The target was a bacterial CSD domain-containing protein: MPTGKIKWVSQQMGAGFIRSDEGKNVFFRLSAIRSSEMKTIRRGQCVSFDIVENLKSISPTAASVKTSDTMDD

Starting nanobody, numbered sequentially along the chain: EVQLVESGGGLVQPGGSLRLSCAASGFTSIILLSSWVRQAPGKGLEWVADIFPDDGNIYYVDSVKGRFTISRDNAKKSLYLQMNSLRAEDTAVYYCARISLSPASGPPVYHRGQGTLVTVSS

All structures and outcomes here were predicted, and none was measured.

The first variant changed binder phenylalanine 52 to isoleucine in CDR2 and isoleucine 99 to tyrosine in CDR3. Both old residues touched target Phe17, and Phe52 also met Trp8. The model rated it less likely to bind, so the starting design remained the parent. Tyr99 added target Phe27 and Ser59, but Ile52 traded Phe17 for Lys7, perhaps sacrificing useful aromatic packing.

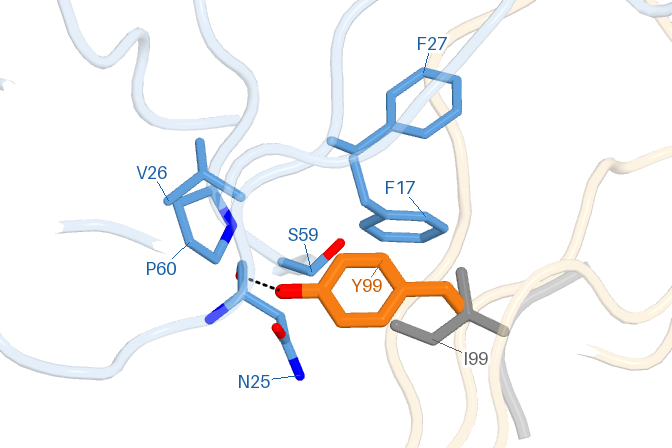
Isoleucine 99 to tyrosine near target Phe17, Phe27 and Ser59, with the old side chain gray, the new orange and the target blue. Here and below, any dashes link polar atoms that lie close in one sampled model; the description keeps to bonds found in a majority of the models.

In CDR2, aspartate 54 to glutamate was paired with tyrosine 59 to tryptophan. Asp54 had hydrogen-bonded to target Trp8, and Tyr59 to Arg43 and the Lys7 backbone. This variant was more likely to bind, by the model, and became the parent. Glu54 touched target Trp8 and Met13 and hydrogen-bonded to Ser10, while Trp59 lay against Lys7 and Arg19. Longer reach or a broader ring against basic side chains may have helped.

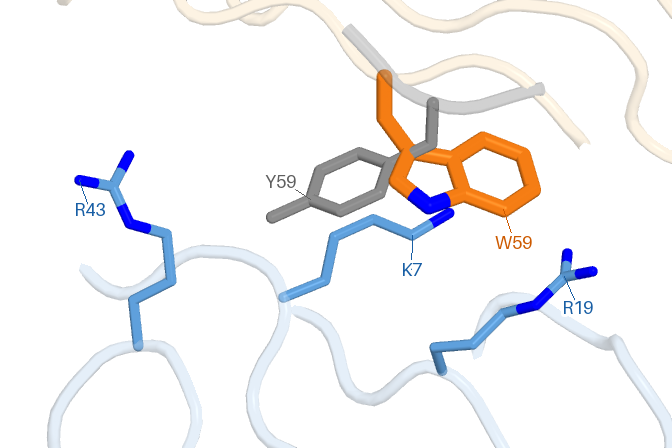
Tyrosine 59 to tryptophan beside target Lys7, Arg19 and Arg43.

Next came leucine 33 to methionine in CDR1 and asparagine 57 to isoleucine in CDR2. Leu33 had rested on target Phe17, while Asn57 only grazed Trp8 and Arg43. Binding was predicted to be more likely, and both replacements were kept. Met33 added target Asn25 and Ile57 settled against Trp8, so either could have improved the fit.

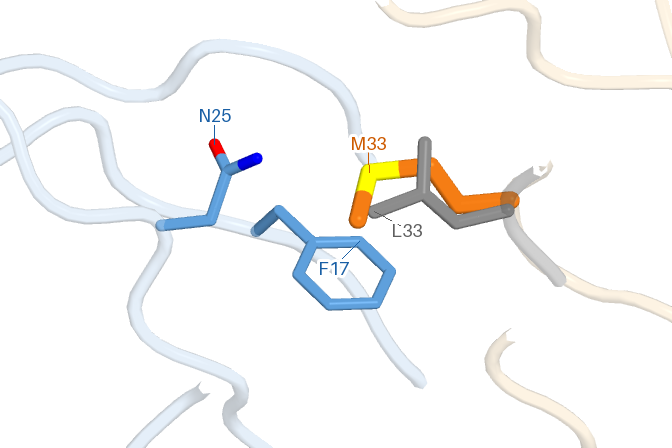
Leucine 33 to methionine with target Phe17 and Asn25.

Leucine 32 to phenylalanine, in CDR1, accompanied glutamate 54 to asparagine. Leu32 had contacted target Trp8, Met13, Phe17 and Phe27, and Glu54 had bonded to Ser10. The model found this variant far less likely to bind than the parent. Phe32 exchanged target Phe27 for Ala15 and Gly16, and Asn54 made no lasting contact, suggesting excess bulk at one site or insufficient reach at the other.

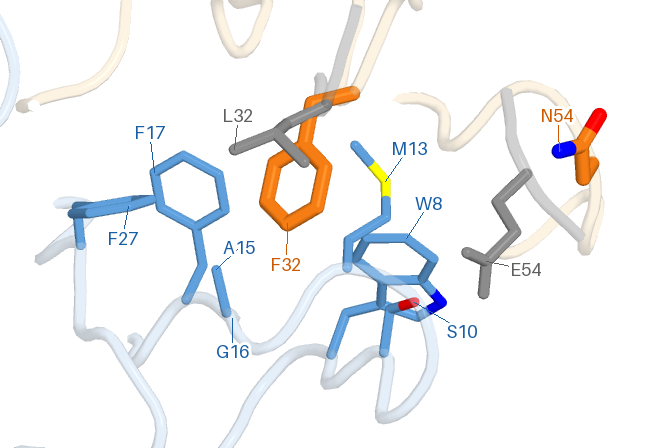
Leucine 32 to phenylalanine and glutamate 54 to asparagine near target Trp8, Ser10, Met13 and Phe27.

Methionine 33 to alanine was tried with tryptophan 59 to tyrosine. Met33 had touched target Phe17 and Asn25, and Trp59 had covered Lys7 and Arg19. By the model, binding became less likely. Tyr59 gained a hydrogen bond to target Arg19, but binder Ala33 and Asp50 both lost target Asn25. The smaller side chains probably filled the interface less well.

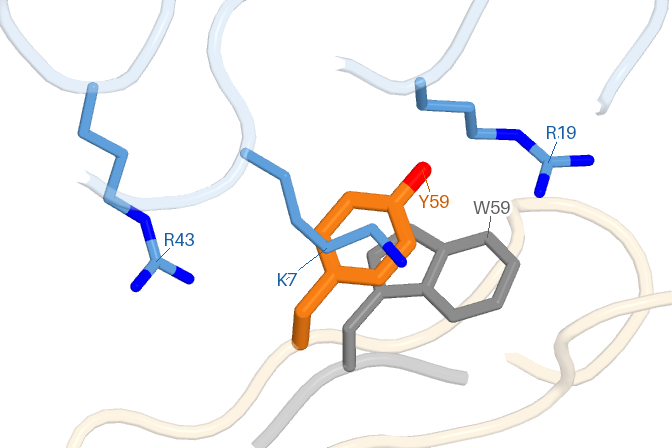
Tryptophan 59 to tyrosine among target Lys7, Arg19 and Arg43.

Within CDR3, glycine 106 to glutamate joined valine 109 to tyrosine. The Gly106 backbone had bonded to target Arg29, and Val109 had no stable partner. Predicted more likely to bind, this variant became the parent. Neither new side chain gained a contact, but binder Ser102 now hydrogen-bonded to target Arg29 and framework Val37 reached target Ile58. The benefit may have come indirectly, through loop shape.

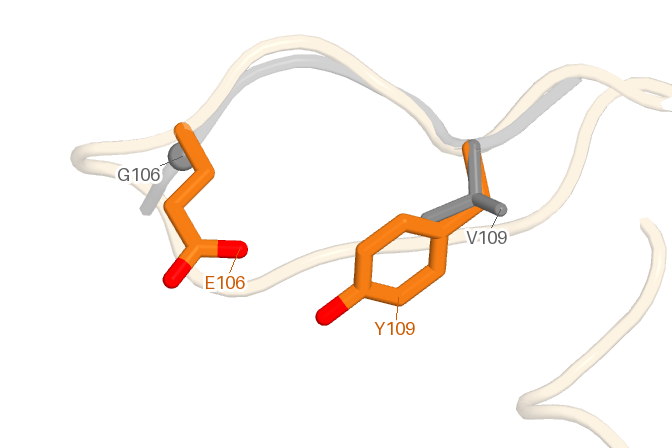
Glycine 106 to glutamate and valine 109 to tyrosine, with no target residue near enough to draw.

Leucine 32 to phenylalanine returned with alanine 104 to methionine in CDR3. Leu32 had sat against target Met13, Phe17 and Phe27, and the Ala104 backbone had bonded to Arg29. The prediction made binding far less likely. Phe32 touched more of the target, yet binder Met104 and Ser102 lost target Arg29, although Ser105 gained it. Crowding by the ring or a disturbed CDR3 could have been responsible.

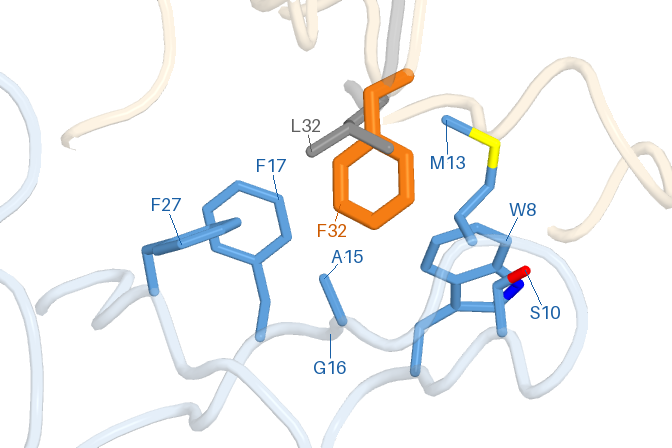
Leucine 32 to phenylalanine near target Trp8, Met13, Phe17 and Phe27.

Another variant combined tryptophan 59 to arginine with tyrosine 110 to phenylalanine in CDR3. Trp59 had leaned on target Lys7 and Arg19, and Tyr110 on Ser57 and Ile58. It was much less likely to bind, by the model. Arg59 lost target Arg19 and sat near Arg43, where like charges probably repelled, while Phe110 retained only Ile58.

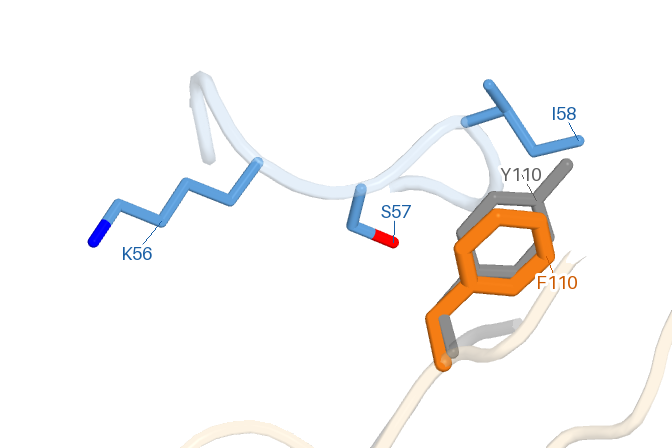
Tyrosine 110 to phenylalanine beside target Lys56, Ser57 and Ile58.

Tryptophan 59 to tyrosine was then coupled with isoleucine 99 to aspartate. Trp59 had met target Lys7 and Arg19, and Ile99 had met Phe17. The model judged binding far less likely. The nanobody adopted a different pose, with Asp99 forming a salt bridge to target Lys7 and a hydrogen bond to Trp8, and Tyr59 keeping only Arg19. A charge on the aromatic patch may have disfavored the original arrangement.

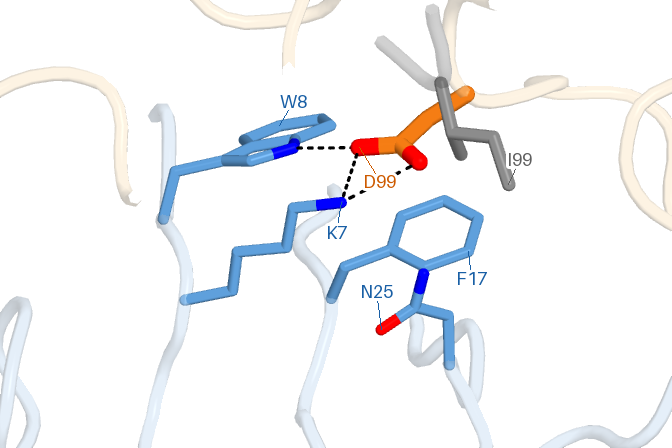
Isoleucine 99 to aspartate near target Lys7, Trp8 and Phe17, with the old binder laid onto the new pose.

Serine 102 to aspartate, in CDR3, was tested alongside tryptophan 59 to tyrosine. Ser102 had held target Arg29 through backbone and side chain, while Trp59 touched Lys7 and Arg19. This pair was predicted far less likely to bind. Tyr59 contacted target Lys7 and Arg43, but binder Asp102, Pro103 and Ala104 all lost their bonds to target Arg29. Despite its complementary charge, aspartate apparently suited the loop poorly.

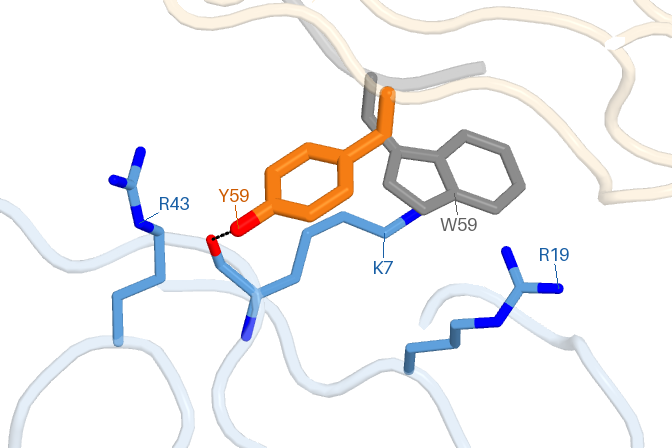
Tryptophan 59 to tyrosine with target Lys7, Arg19 and Arg43.

Isoleucine 30 to proline, in CDR1, came with serine 102 to aspartate. Ile30 had touched target Met13, and Ser102 had bonded to Arg29. The computed result was a variant less likely to bind. Pro30 kept target Met13, whereas Asp102 only brushed Arg29 and the backbone bonds from binder Pro103 and Ala104 vanished again, a plausible cause.

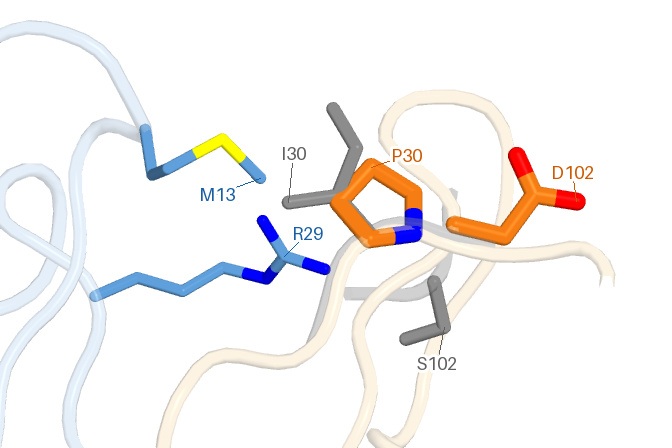
Serine 102 to aspartate and isoleucine 30 to proline with target Arg29 and Met13.

Alanine 104 to arginine was combined with glutamate 106 to glycine. Both old residues had bonded to target Arg29 through their backbones. Binding was less likely, according to the model. Both bonds survived, while another passed from binder Pro103 to Ser105. The contacts explained little, though a more positive, more flexible loop might suit target Arg29 less.

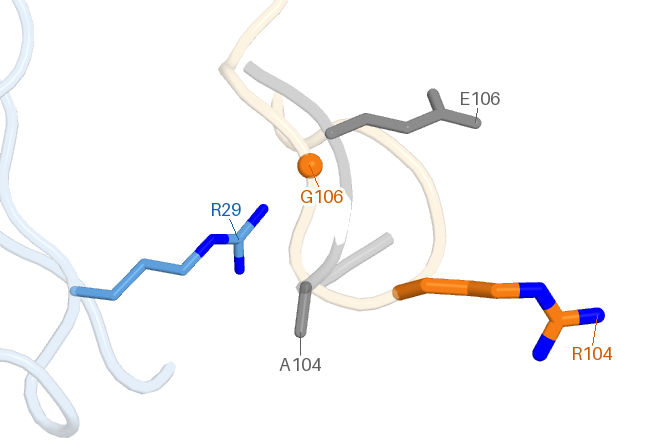
Alanine 104 to arginine and glutamate 106 to glycine around target Arg29.

In CDR2, aspartate 50 to phenylalanine accompanied phenylalanine 52 to tryptophan. Asp50 had formed a salt bridge with target Lys7 and a hydrogen bond with Asn25, while Phe52 touched Lys7, Trp8 and Phe17. The model rated the variant far less likely to bind and could not place it reliably. New contacts were therefore unknown, but lost charge pairing and added bulk were possible causes.

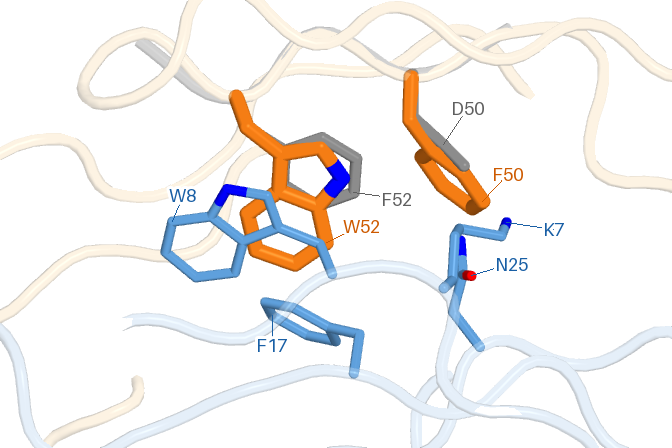
Phenylalanine 52 to tryptophan and aspartate 50 to phenylalanine, laid onto the parent's pose near target Lys7, Trp8, Phe17 and Asn25.

Serine 102 to aspartate was next paired with tyrosine 110 to phenylalanine. Ser102 had engaged target Arg29, and Tyr110 had touched Ser57 and Ile58. Binding came out much less likely in the prediction. Binder residues 102 to 104 released target Arg29 and Phe110 lost Ser57, so both replacements may have contributed.

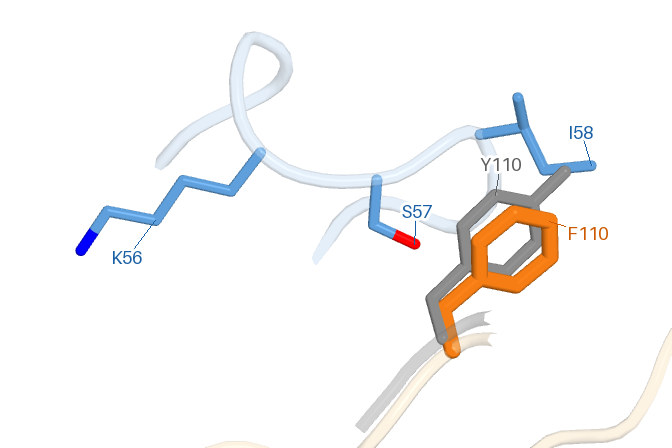
Tyrosine 110 to phenylalanine near target Lys56, Ser57 and Ile58.

Leucine 32 to isoleucine went with tyrosine 110 to aspartate. Leu32 had contacted target Met13, Phe17 and Phe27, and Tyr110 had lain along Ser57 and Ile58. By the model, this variant was far less likely to bind. Ile32 swapped target Met13 for Trp8, and Asp110 bonded to the Ile58 backbone instead of packing against that residue. The bond probably could not repay the lost nonpolar contact.

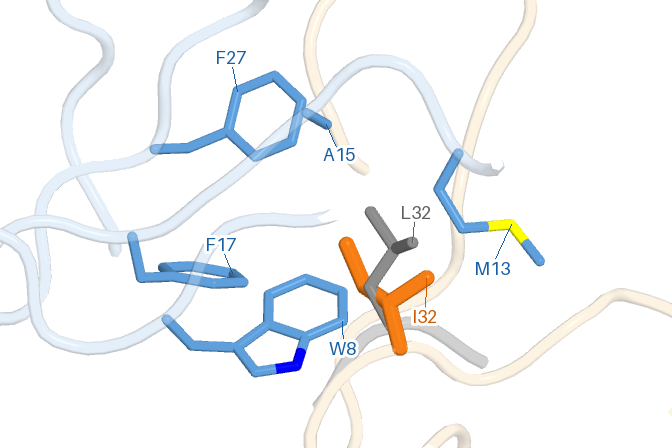
Leucine 32 to isoleucine among target Trp8, Met13, Phe17 and Phe27.

Tryptophan 59 to tyrosine was joined by alanine 104 to arginine. Trp59 had rested on target Lys7 and Arg19, and the Ala104 backbone had bonded to Arg29. The model considered binding less likely. Those contacts persisted and Tyr59 added a hydrogen bond to target Arg19, though framework Trp47 lost target Lys24. The contacts offered no clear explanation.

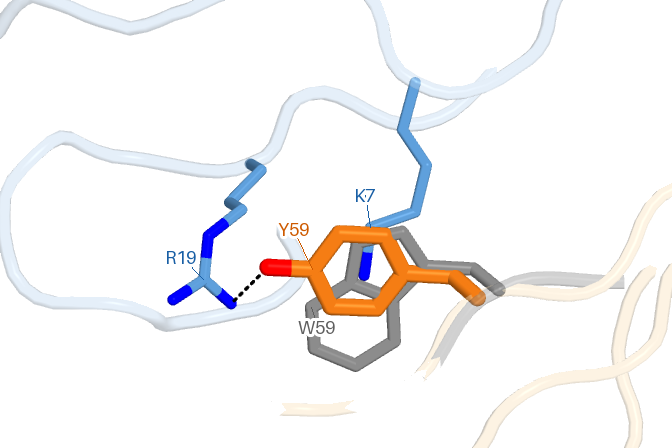
Tryptophan 59 to tyrosine beside target Lys7 and Arg19.

The best design carried Met33, Glu54, Ile57, Trp59, Glu106 and Tyr109, and was far more likely to bind than the start, by the model, with a confidently predicted interface.

Its sequence: EVQLVESGGGLVQPGGSLRLSCAASGFTSIILMSSWVRQAPGKGLEWVADIFPEDGIIWYVDSVKGRFTISRDNAKKSLYLQMNSLRAEDTAVYYCARISLSPASEPPYYHRGQGTLVTVSS

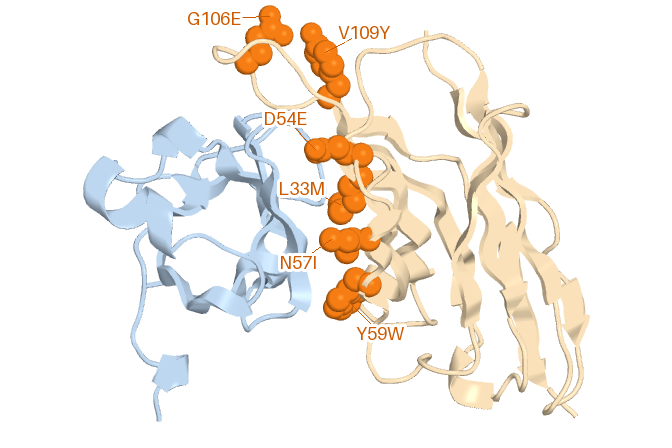
The final complex, with the target pale blue, the binder pale orange and side chains differing from the start as orange spheres.

The predictions favored covering target Trp8, Phe17 and Phe27 with nonpolar side chains, here binder Leu32, Met33, Phe52, Ile57, Ile99 and Pro108. Around that patch, they favored acids at binder positions 50 and 54 facing target Lys7 and Ser10, and tryptophan at 59 against target Lys7 and Arg19. Binder Ser102 and the CDR3 backbone held target Arg29, while Tyr110 and framework Val37, Leu45 and Trp47 surrounded target Ile58.

Because replacements came in pairs, individual effects remained inferences. The predictions disfavored variants with phenylalanine or isoleucine at binder position 32, added bulk at 50 and 52, tyrosine or arginine at 59, aspartate at 99 or 102, long side chains at 104, or loss of tyrosine at 110.